# A nanobody against a Haloarcula four-helix bundle copper-binding protein

The nanobody covers a helical face of the four-helix bundle copper-binding protein from Haloarcula. This surface is rich in glutamate and aspartate, with a tryptophan, valines and a few basic residues set among them.

Target sequence: MSQPLTDAAHLSERERECLELCRHAVEVCEWCADECAGLDGMTECVRHCRDVTDVASLHCKLLARGSAHREALAGLCATVCRQCAEECRQHDHDHCRACAEVLSECAEACESMVK

Starting nanobody: QVQLVESGGGLVQAGGSLRLSCAASGSIVDDYVIGWYRQAPGKQREVVATSFSENFTFYADSVKGRFTISRDNDKNTVDLQMNNLKPEDTADYYCRARERFDGPGGEKYWGQGTQVTVSS

This is the structural model for those sequences.
Amino acid sequence: MSQPLTDAAHLSERERECLELCRHAVEVCEWCADECAGLDGMTECVRHCRDVTDVASLHCKLLARGSAHREALAGLCATVCRQCAEECRQHDHDHCRACAEVLSECAEACESMVK
Amino acid sequence: QVQLVESGGGLVQAGGSLRLSCAASGSIVDDYVIGWYRQAPGKQREVVATSFSENFTFYADSVKGRFTISRDNDKNTVDLQMNNLKPEDTADYYCRARERFDGPGGEKYWGQGTQVTVSS
Repeated sequence: MSQPLTDAAHLSERERECLELCRHAVEVCEWCADECAGLDGMTECVRHCRDVTDVASLHCKLLARGSAHREALAGLCATVCRQCAEECRQHDHDHCRACAEVLSECAEACESMVK
Repeated sequence: QVQLVESGGGLVQAGGSLRLSCAASGSIVDDYVIGWYRQAPGKQREVVATSFSENFTFYADSVKGRFTISRDNDKNTVDLQMNNLKPEDTADYYCRARERFDGPGGEKYWGQGTQVTVSS
């Protein structure tokens, strides 16, 4: 994980929690996609994990700098996290279960940012 | 390019403890996602514990509450404390480092492994 941006000190508690959970989502999805590589029937799981990594990474950056677009991106981040979690739950692997749990927490935090 | 050397394996009675250590050289452990994996005879290699960062870890269900993974940046090591060992924990244990944020198929580095045998 890259270093937290120096601007994180201005974030609300809700924003800091969301940022931390999005960082966790990036880490766990990179790991989960790597664990899925070479396993049969995991192509959709890998695709969803890569989407989460891309969107959550961007969300972390927008949160840290207070971008006017952070709420719209939080909505997308919640969507991709929930879709990936749903995909992961269809597979009987420890890494998929762990990923689904982390992503559900991240999605919930991102949804709170929209409302 | 990181090189990994595992140590701490051996023979232990059921209920006992061992501490495995993964010493890194050539790079610092903080730059990597570090995991411990194991492979029992005739079985596929499986993840035991993964340290994503100092405060974010994963444990396989079979070892939760018994094993603890930890980083020591001063020693440049990632250790696995194994308590209440069971015969089913018998396996070759491997340390793996994966580079952060390299995308699909990022560089992975394995140690040579250390053998753990748990007798009943």

All structures and binding changes described here come from computer prediction, with nothing measured in the lab. Residues are numbered sequentially along each chain, without an antibody numbering scheme.

At the start, the binder's CDR2 lays F52, F56 and F58 across a target patch that includes H24, V28, W31 and A98. From CDR3, R96, R98, R100 and K108 form salt bridges along the target's acidic row of E27, E30, D34 and E35. Each variant is built on the best design so far, called the current lead, and compared with it.

## 1. F52H+F101L

F52H+F101L is a far poorer predicted binder than the starting design. Before the swaps, binder F52 in CDR2 rests on target E27, V28 and W31, and F101 in CDR3 lies against target V26 and E30. The variant cannot be placed reliably, so its contacts are unknown and either swap could be responsible.

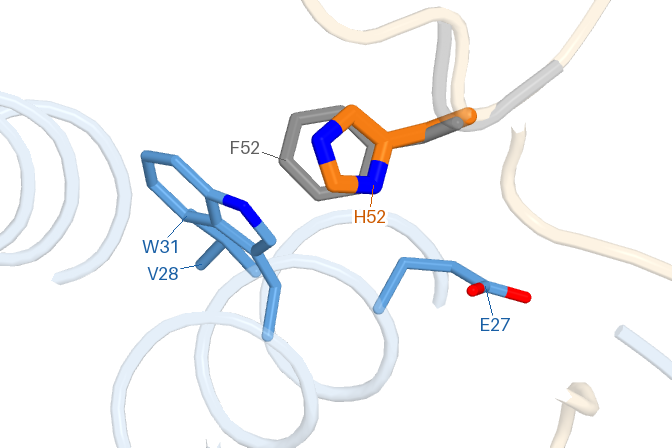
F52H is shown near target E27, V28 and W31, with the variant laid onto the earlier pose, the old side chain gray, the new one orange and target residues blue. Here and below, any dashes link polar atoms that lie close in one sampled model; the text goes by what most predictions agree on, which may be fewer bonds.

## 2. F101G+P104L

The CDR3 pair F101G+P104L underperforms in silico. Glycine gives up the ring that covers target V26 and E30, while leucine, replacing a proline with no steady contact, only grazes E30. The backbone of binder G103 gains a hydrogen bond to E30, apparently too little to offset the lost packing or the altered loop.

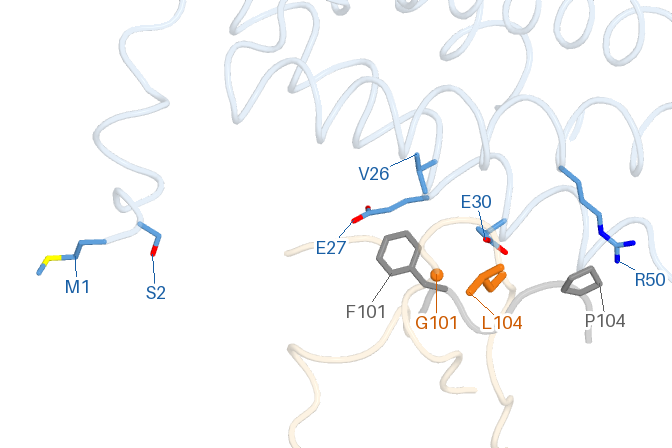
F101G and P104L are shown with target residues including V26, E27, E30 and R50.

## 3. V33T+S53D

V33T+S53D is strongly favored by the calculation and becomes the current lead. The swapped residues' own contacts do not explain this. In CDR1, V33 brushes target E27 and T33 has no steady partner. In CDR2, aspartate replaces an unengaged serine and puts a negative charge near that same glutamate.

The gain may be indirect. Binder F101 shifts its packing from target E30 to E27, and the backbones of binder D102 and G103 now hydrogen-bond to E30, although binder R96 loses its salt bridge to target D34.

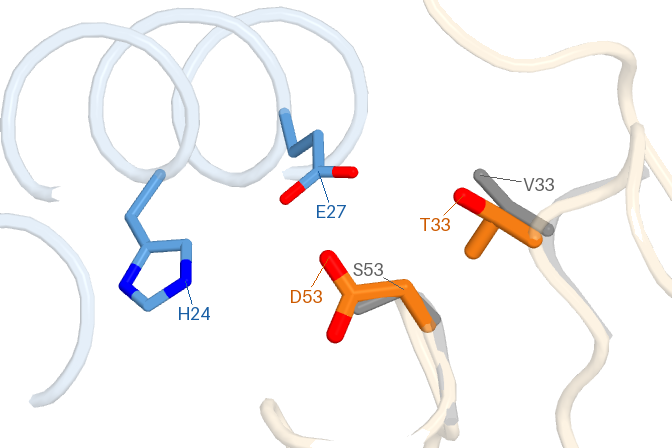
S53D and V33T are shown beside target H24 and E27.

## 4. F56K+F101Y

With F56K+F101Y, predicted binding is weaker. Binder F56 spans target H24, E27, V28 and V102, whereas lysine reaches only H24. Tyrosine at 101 stays on target V26 and E27 and adds a hydrogen bond to E27, but leaves R23. Further along CDR3, P104 and G105 lose their contacts with target E30, A33 and D34. The cost could come from either loop.

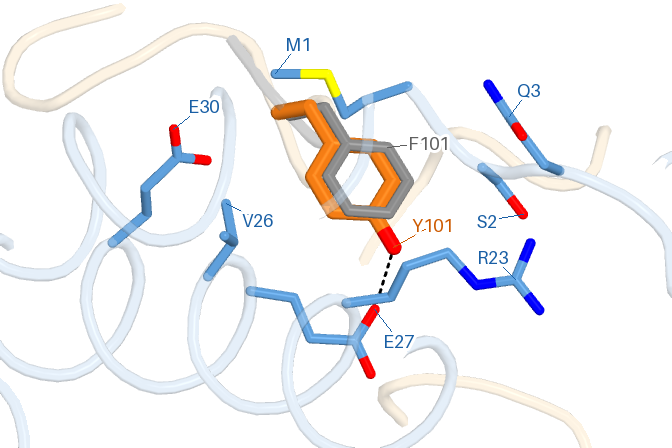
F101Y is shown among target residues including S2, R23, V26, E27 and E30.

## 5. E54R+F101Y

The calculation heavily disfavors E54R+F101Y. Neither glutamate nor arginine at CDR2 position 54 holds a steady contact here. Tyrosine gives up the packing of F101 on target Q3, R23, V26 and E27 and merely skims E30, while binder R98 and R100 lose their salt bridges to target E30 and E27. F101Y is common to this setback and the last, which makes it a suspect, though neither variant isolates it.

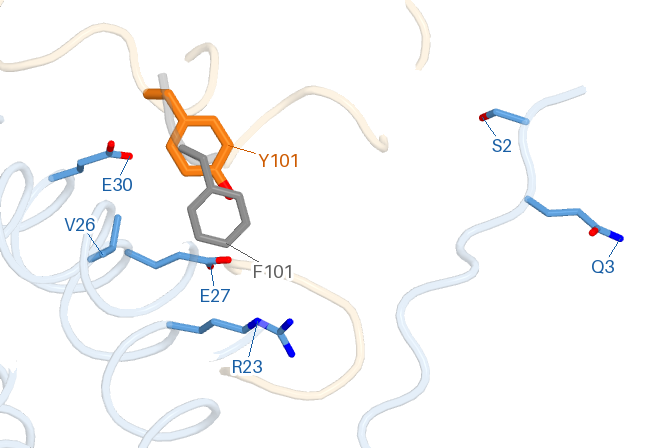
F101Y is shown with target S2, Q3, R23, V26, E27 and E30.

## 6. E54R+F56K

E54R+F56K outperforms the current lead in silico, and both swaps are carried forward. Binder R54 hydrogen-bonds to target T6, despite lying near the positive R23, and K56 again keeps only the contact with target H24. Binder T33 gains a hydrogen bond to target E27, F52 extends onto H24, and the charge of D53 no longer crowds E27.

A more positive CDR2 plausibly suits this acidic surface. Each swap has already lost when paired with F101Y, which adds to the case against the tyrosine.

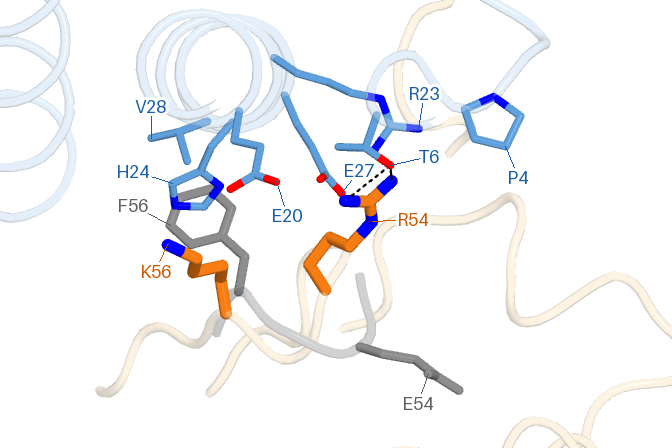
F56K and E54R are shown with target residues including T6, E20, R23, H24 and E27.

## 7. F52K+R98K

Predicted binding is much weaker for F52K+R98K. In the current lead, binder F52 covers target H24, E27, V28 and W31, and R98 in CDR3 bridges target E30 and D34. No dependable pose emerges for the variant. Lysine offers neither phenylalanine's flat nonpolar face nor arginine's broad hydrogen-bonding head, so both swaps may hurt.

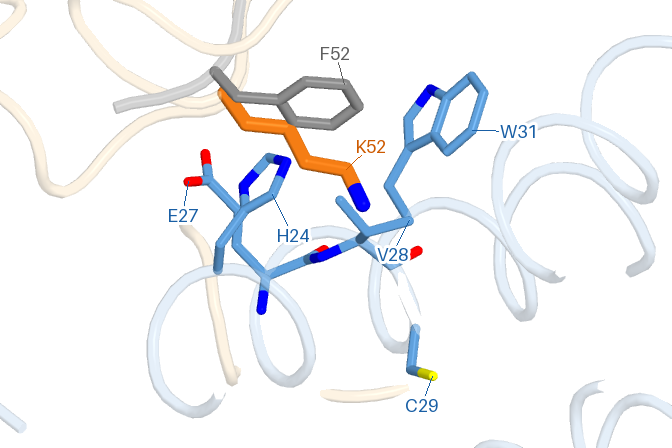
F52K is overlaid on the earlier pose, beside target H24, E27, V28, C29 and W31.

## 8. T33G+P104A

T33G+P104A underperforms by a wide margin in silico. Glycine lacks the hydroxyl with which binder T33 can bond to target E27, and alanine scarcely reaches target R50, where P104 rests. The backbone bond from binder D102 to target E30 also disappears. Both swaps allow more backbone freedom, so looser loops may compound the lost contacts.

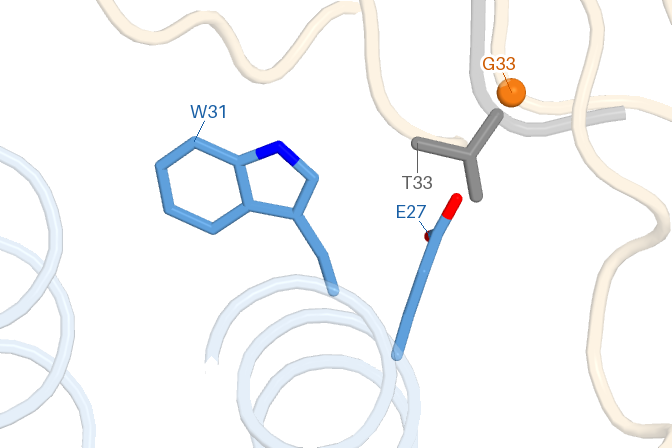
T33G is shown next to target E27 and W31.

## 9. F52S

F52S alone makes a far poorer predicted binder. A small polar side chain replaces the ring lying across target H24, E27, V28 and W31, and the nanobody no longer settles into a trustworthy pose. This isolates binder position 52 and suggests that its ring anchors the interface. Losing it could be enough to explain variants 1 and 7.

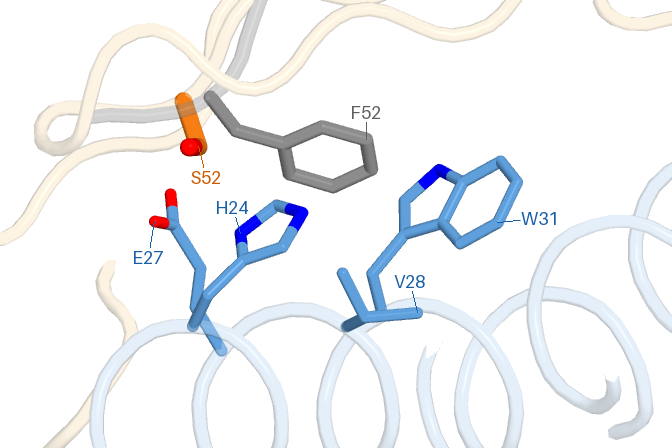
F52S is superimposed on the earlier pose, with target H24, E27, V28 and W31.

## 10. R96E+D102H

R96E+D102H leaves predicted binding about the same, and the current lead stays. Binder R96 trades salt bridges with target D34 and E35 for a like charge near E35, and binder K108 loses its bridge to D34. Histidine at 102 keeps the backbone bond to target E30, and binder F101 gains one. Either those salt bridges matter little, or the other changes make up for them.

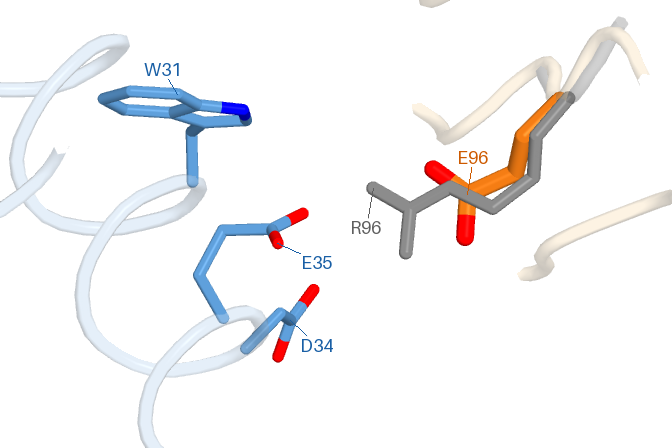
R96E is shown near target W31, D34 and E35.

## 11. D102G

D102G is a better predicted binder and takes over as the current lead. This CDR3 position hydrogen-bonds to target E30 through its backbone both before and after the swap. Glycine may help by removing a negative charge near the acidic row, or by letting the loop turn more easily. The gain comes despite the loss of salt bridges from binder R96 to target E35 and from binder K108 to target D34.

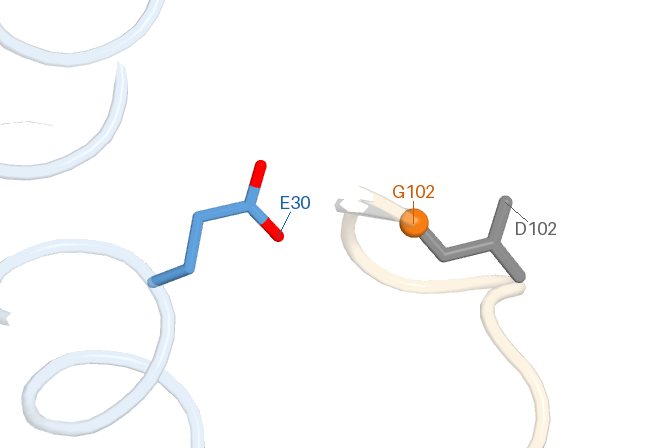
D102G is shown beside target E30.

## 12. T33A+P104V

T33A+P104V is disfavored by the calculation. Alanine loses the hydrogen bond to target E27, and valine makes only glancing contact with target R50, where proline packs. Binder R98 also stops packing against target D34, although binder K108 regains its salt bridge there. As in variant 8, the two positions change together, so their shares of the loss cannot be separated.

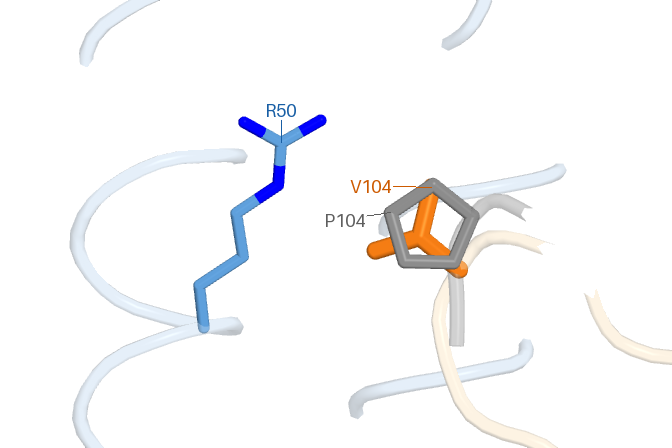
P104V is shown next to target R50.

## 13. T33V+R54S

T33V+R54S weakens predicted binding. Valine is close to threonine in shape but has no hydroxyl, and only brushes target E27 and W31. In the current lead, binder R54 lies against target E20 and forms a salt bridge with it, while serine finds no lasting partner. Binder D53 also loses its salt bridge to target R23 and its backbone bond to E27. The loss of this polar network probably explains the result.

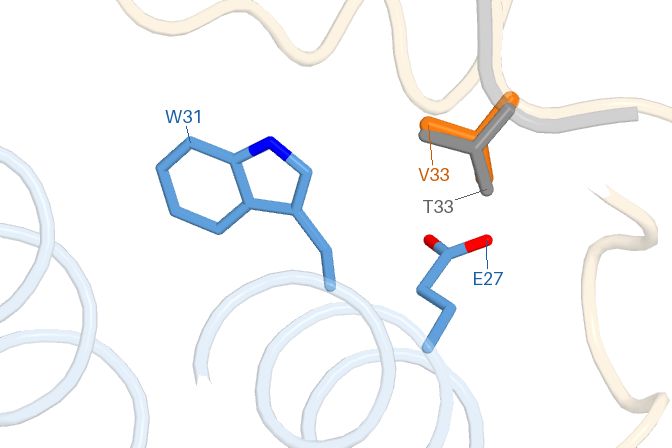
T33V is shown with target E27 and W31.

## 14. F52A+R98N

F52A+R98N is sharply disfavored by the calculation. Alanine removes the ring from the patch around target V28 and W31, and asparagine removes the charge that pairs with target E30 and D34. The resulting pose is too uncertain to interpret. Since a swap at binder 52 can do this alone, the variant says little about R98.

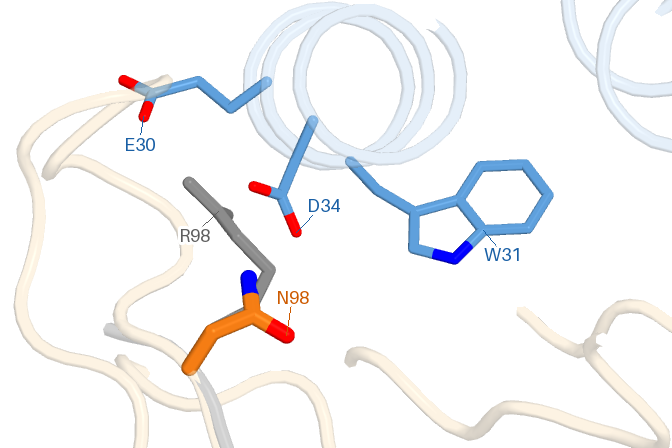
R98N is laid onto the earlier pose, near target E30, W31 and D34.

## 15. G103H

G103H is a poorer predicted binder. Binder G103 bonds to target E30 through its backbone, whereas histidine packs against and hydrogen-bonds to both target E30 and R50. However, binder R98 loses its salt bridge to E30, even as R96 and K108 recover theirs to target E35 and D34. The bulkier residue may disturb a more valuable arrangement around E30, so added contacts need not mean a better design.

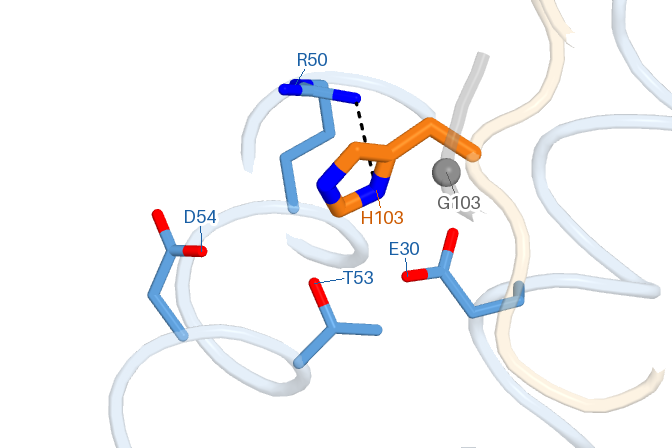
G103H is shown with target E30, R50, T53 and D54.

## 16. D53E+F101L

D53E+F101L performs on a par with the current lead in silico and is not kept. Glutamate preserves the salt bridge to target R23 and the backbone bond to E27, though its charge now sits near E27. Leucine gives up the packing of F101 on target R23, V26 and E27 for light contact with V26 and E30. That ring therefore seems dispensable here, which points to F52H as the likelier cause in variant 1.

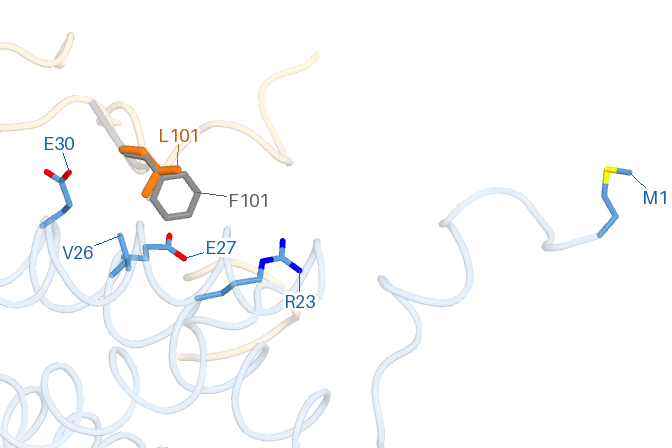
F101L is shown among target M1, R23, V26, E27 and E30.

## 17. F52V+F58V

Predicted binding is far weaker with F52V+F58V. Binder F52 and F58 both lean on target W31, with F52 extending toward H24 and V28, and F58 toward D94, H95 and A98. With valines, no reliable pose is found. Nonpolar character alone appears insufficient, and at least one position probably needs the reach of a ring.

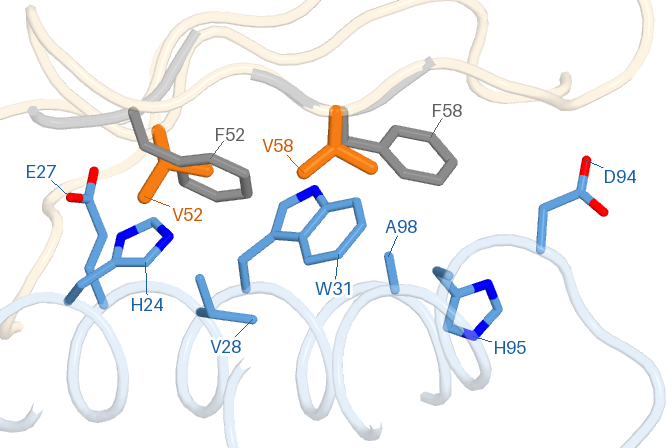
F58V and F52V are overlaid on the earlier pose, with target residues including H24, V28, W31, H95 and A98.

## 18. F58D+G103S

F58D+G103S greatly underperforms in silico. Aspartate replaces the ring covering target W31, D94, H95 and A98, and would bring a negative charge toward D94. Serine adds a side chain where the binder's backbone bonds to target E30. Either could be harmful, and the variant's placement is too doubtful to tell which.

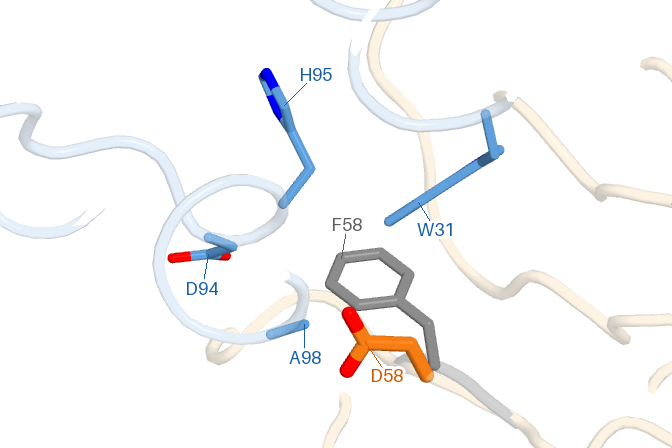
F58D is superimposed on the earlier pose, beside target W31, D94, H95 and A98.

## The best design and what the target wants

The best design is variant 11, which carries V33T+S53D+E54R+F56K+D102G. It is a far better predicted binder than the start, and its interface is modelled with confidence.

Final nanobody: QVQLVESGGGLVQAGGSLRLSCAASGSIVDDYTIGWYRQAPGKQREVVATSFDRNKTFYADSVKGRFTISRDNDKNTVDLQMNNLKPEDTADYYCRARERFGGPGGEKYWGQGTQVTVSS

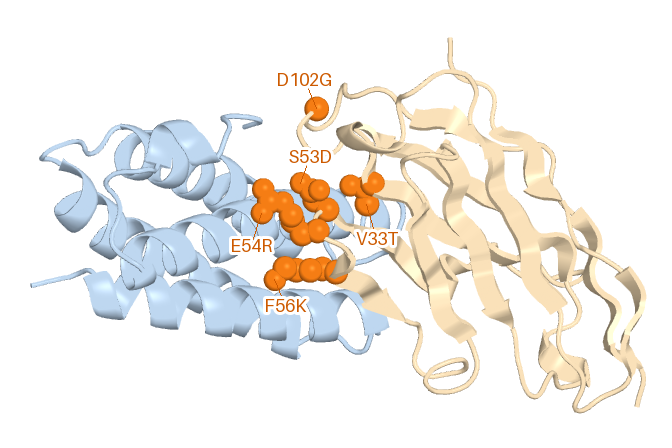
The whole final complex is shown with the target pale blue, the binder pale orange and the side chains that differ from the start as orange spheres.

The predictions favor aromatic packing around target W31, surrounded by polar partners for the acidic row. Phenylalanine at binder 52 has the clearest support, since every variant replacing it loses a reliable pose. Binder F58 also looks important, though it is only changed alongside other residues.

Around target E27, the favored design offers a hydroxyl from T33 and a positive charge from R100. In CDR2, an acidic residue at 53 pairs with target R23, arginine at 54 pairs with target E20, and lysine at 56 rests on target H24. The gains at 33, 53, 54 and 56 come in pairs, so none earns credit alone.

At target E30, the predictions favor binder R98 together with backbone hydrogen bonds from glycines at 102 and 103, followed by P104 against target R50. The salt bridges from binder R96 and K108 appear more expendable, and position 101 tolerates leucine alongside D53E.

Above all, the calculations argue against removing the binder's F52 ring. They also disfavor aspartate at 102 and histidine at 103 relative to glycine and, less certainly, tyrosine or glycine at 101 and loss of the hydroxyl at 33.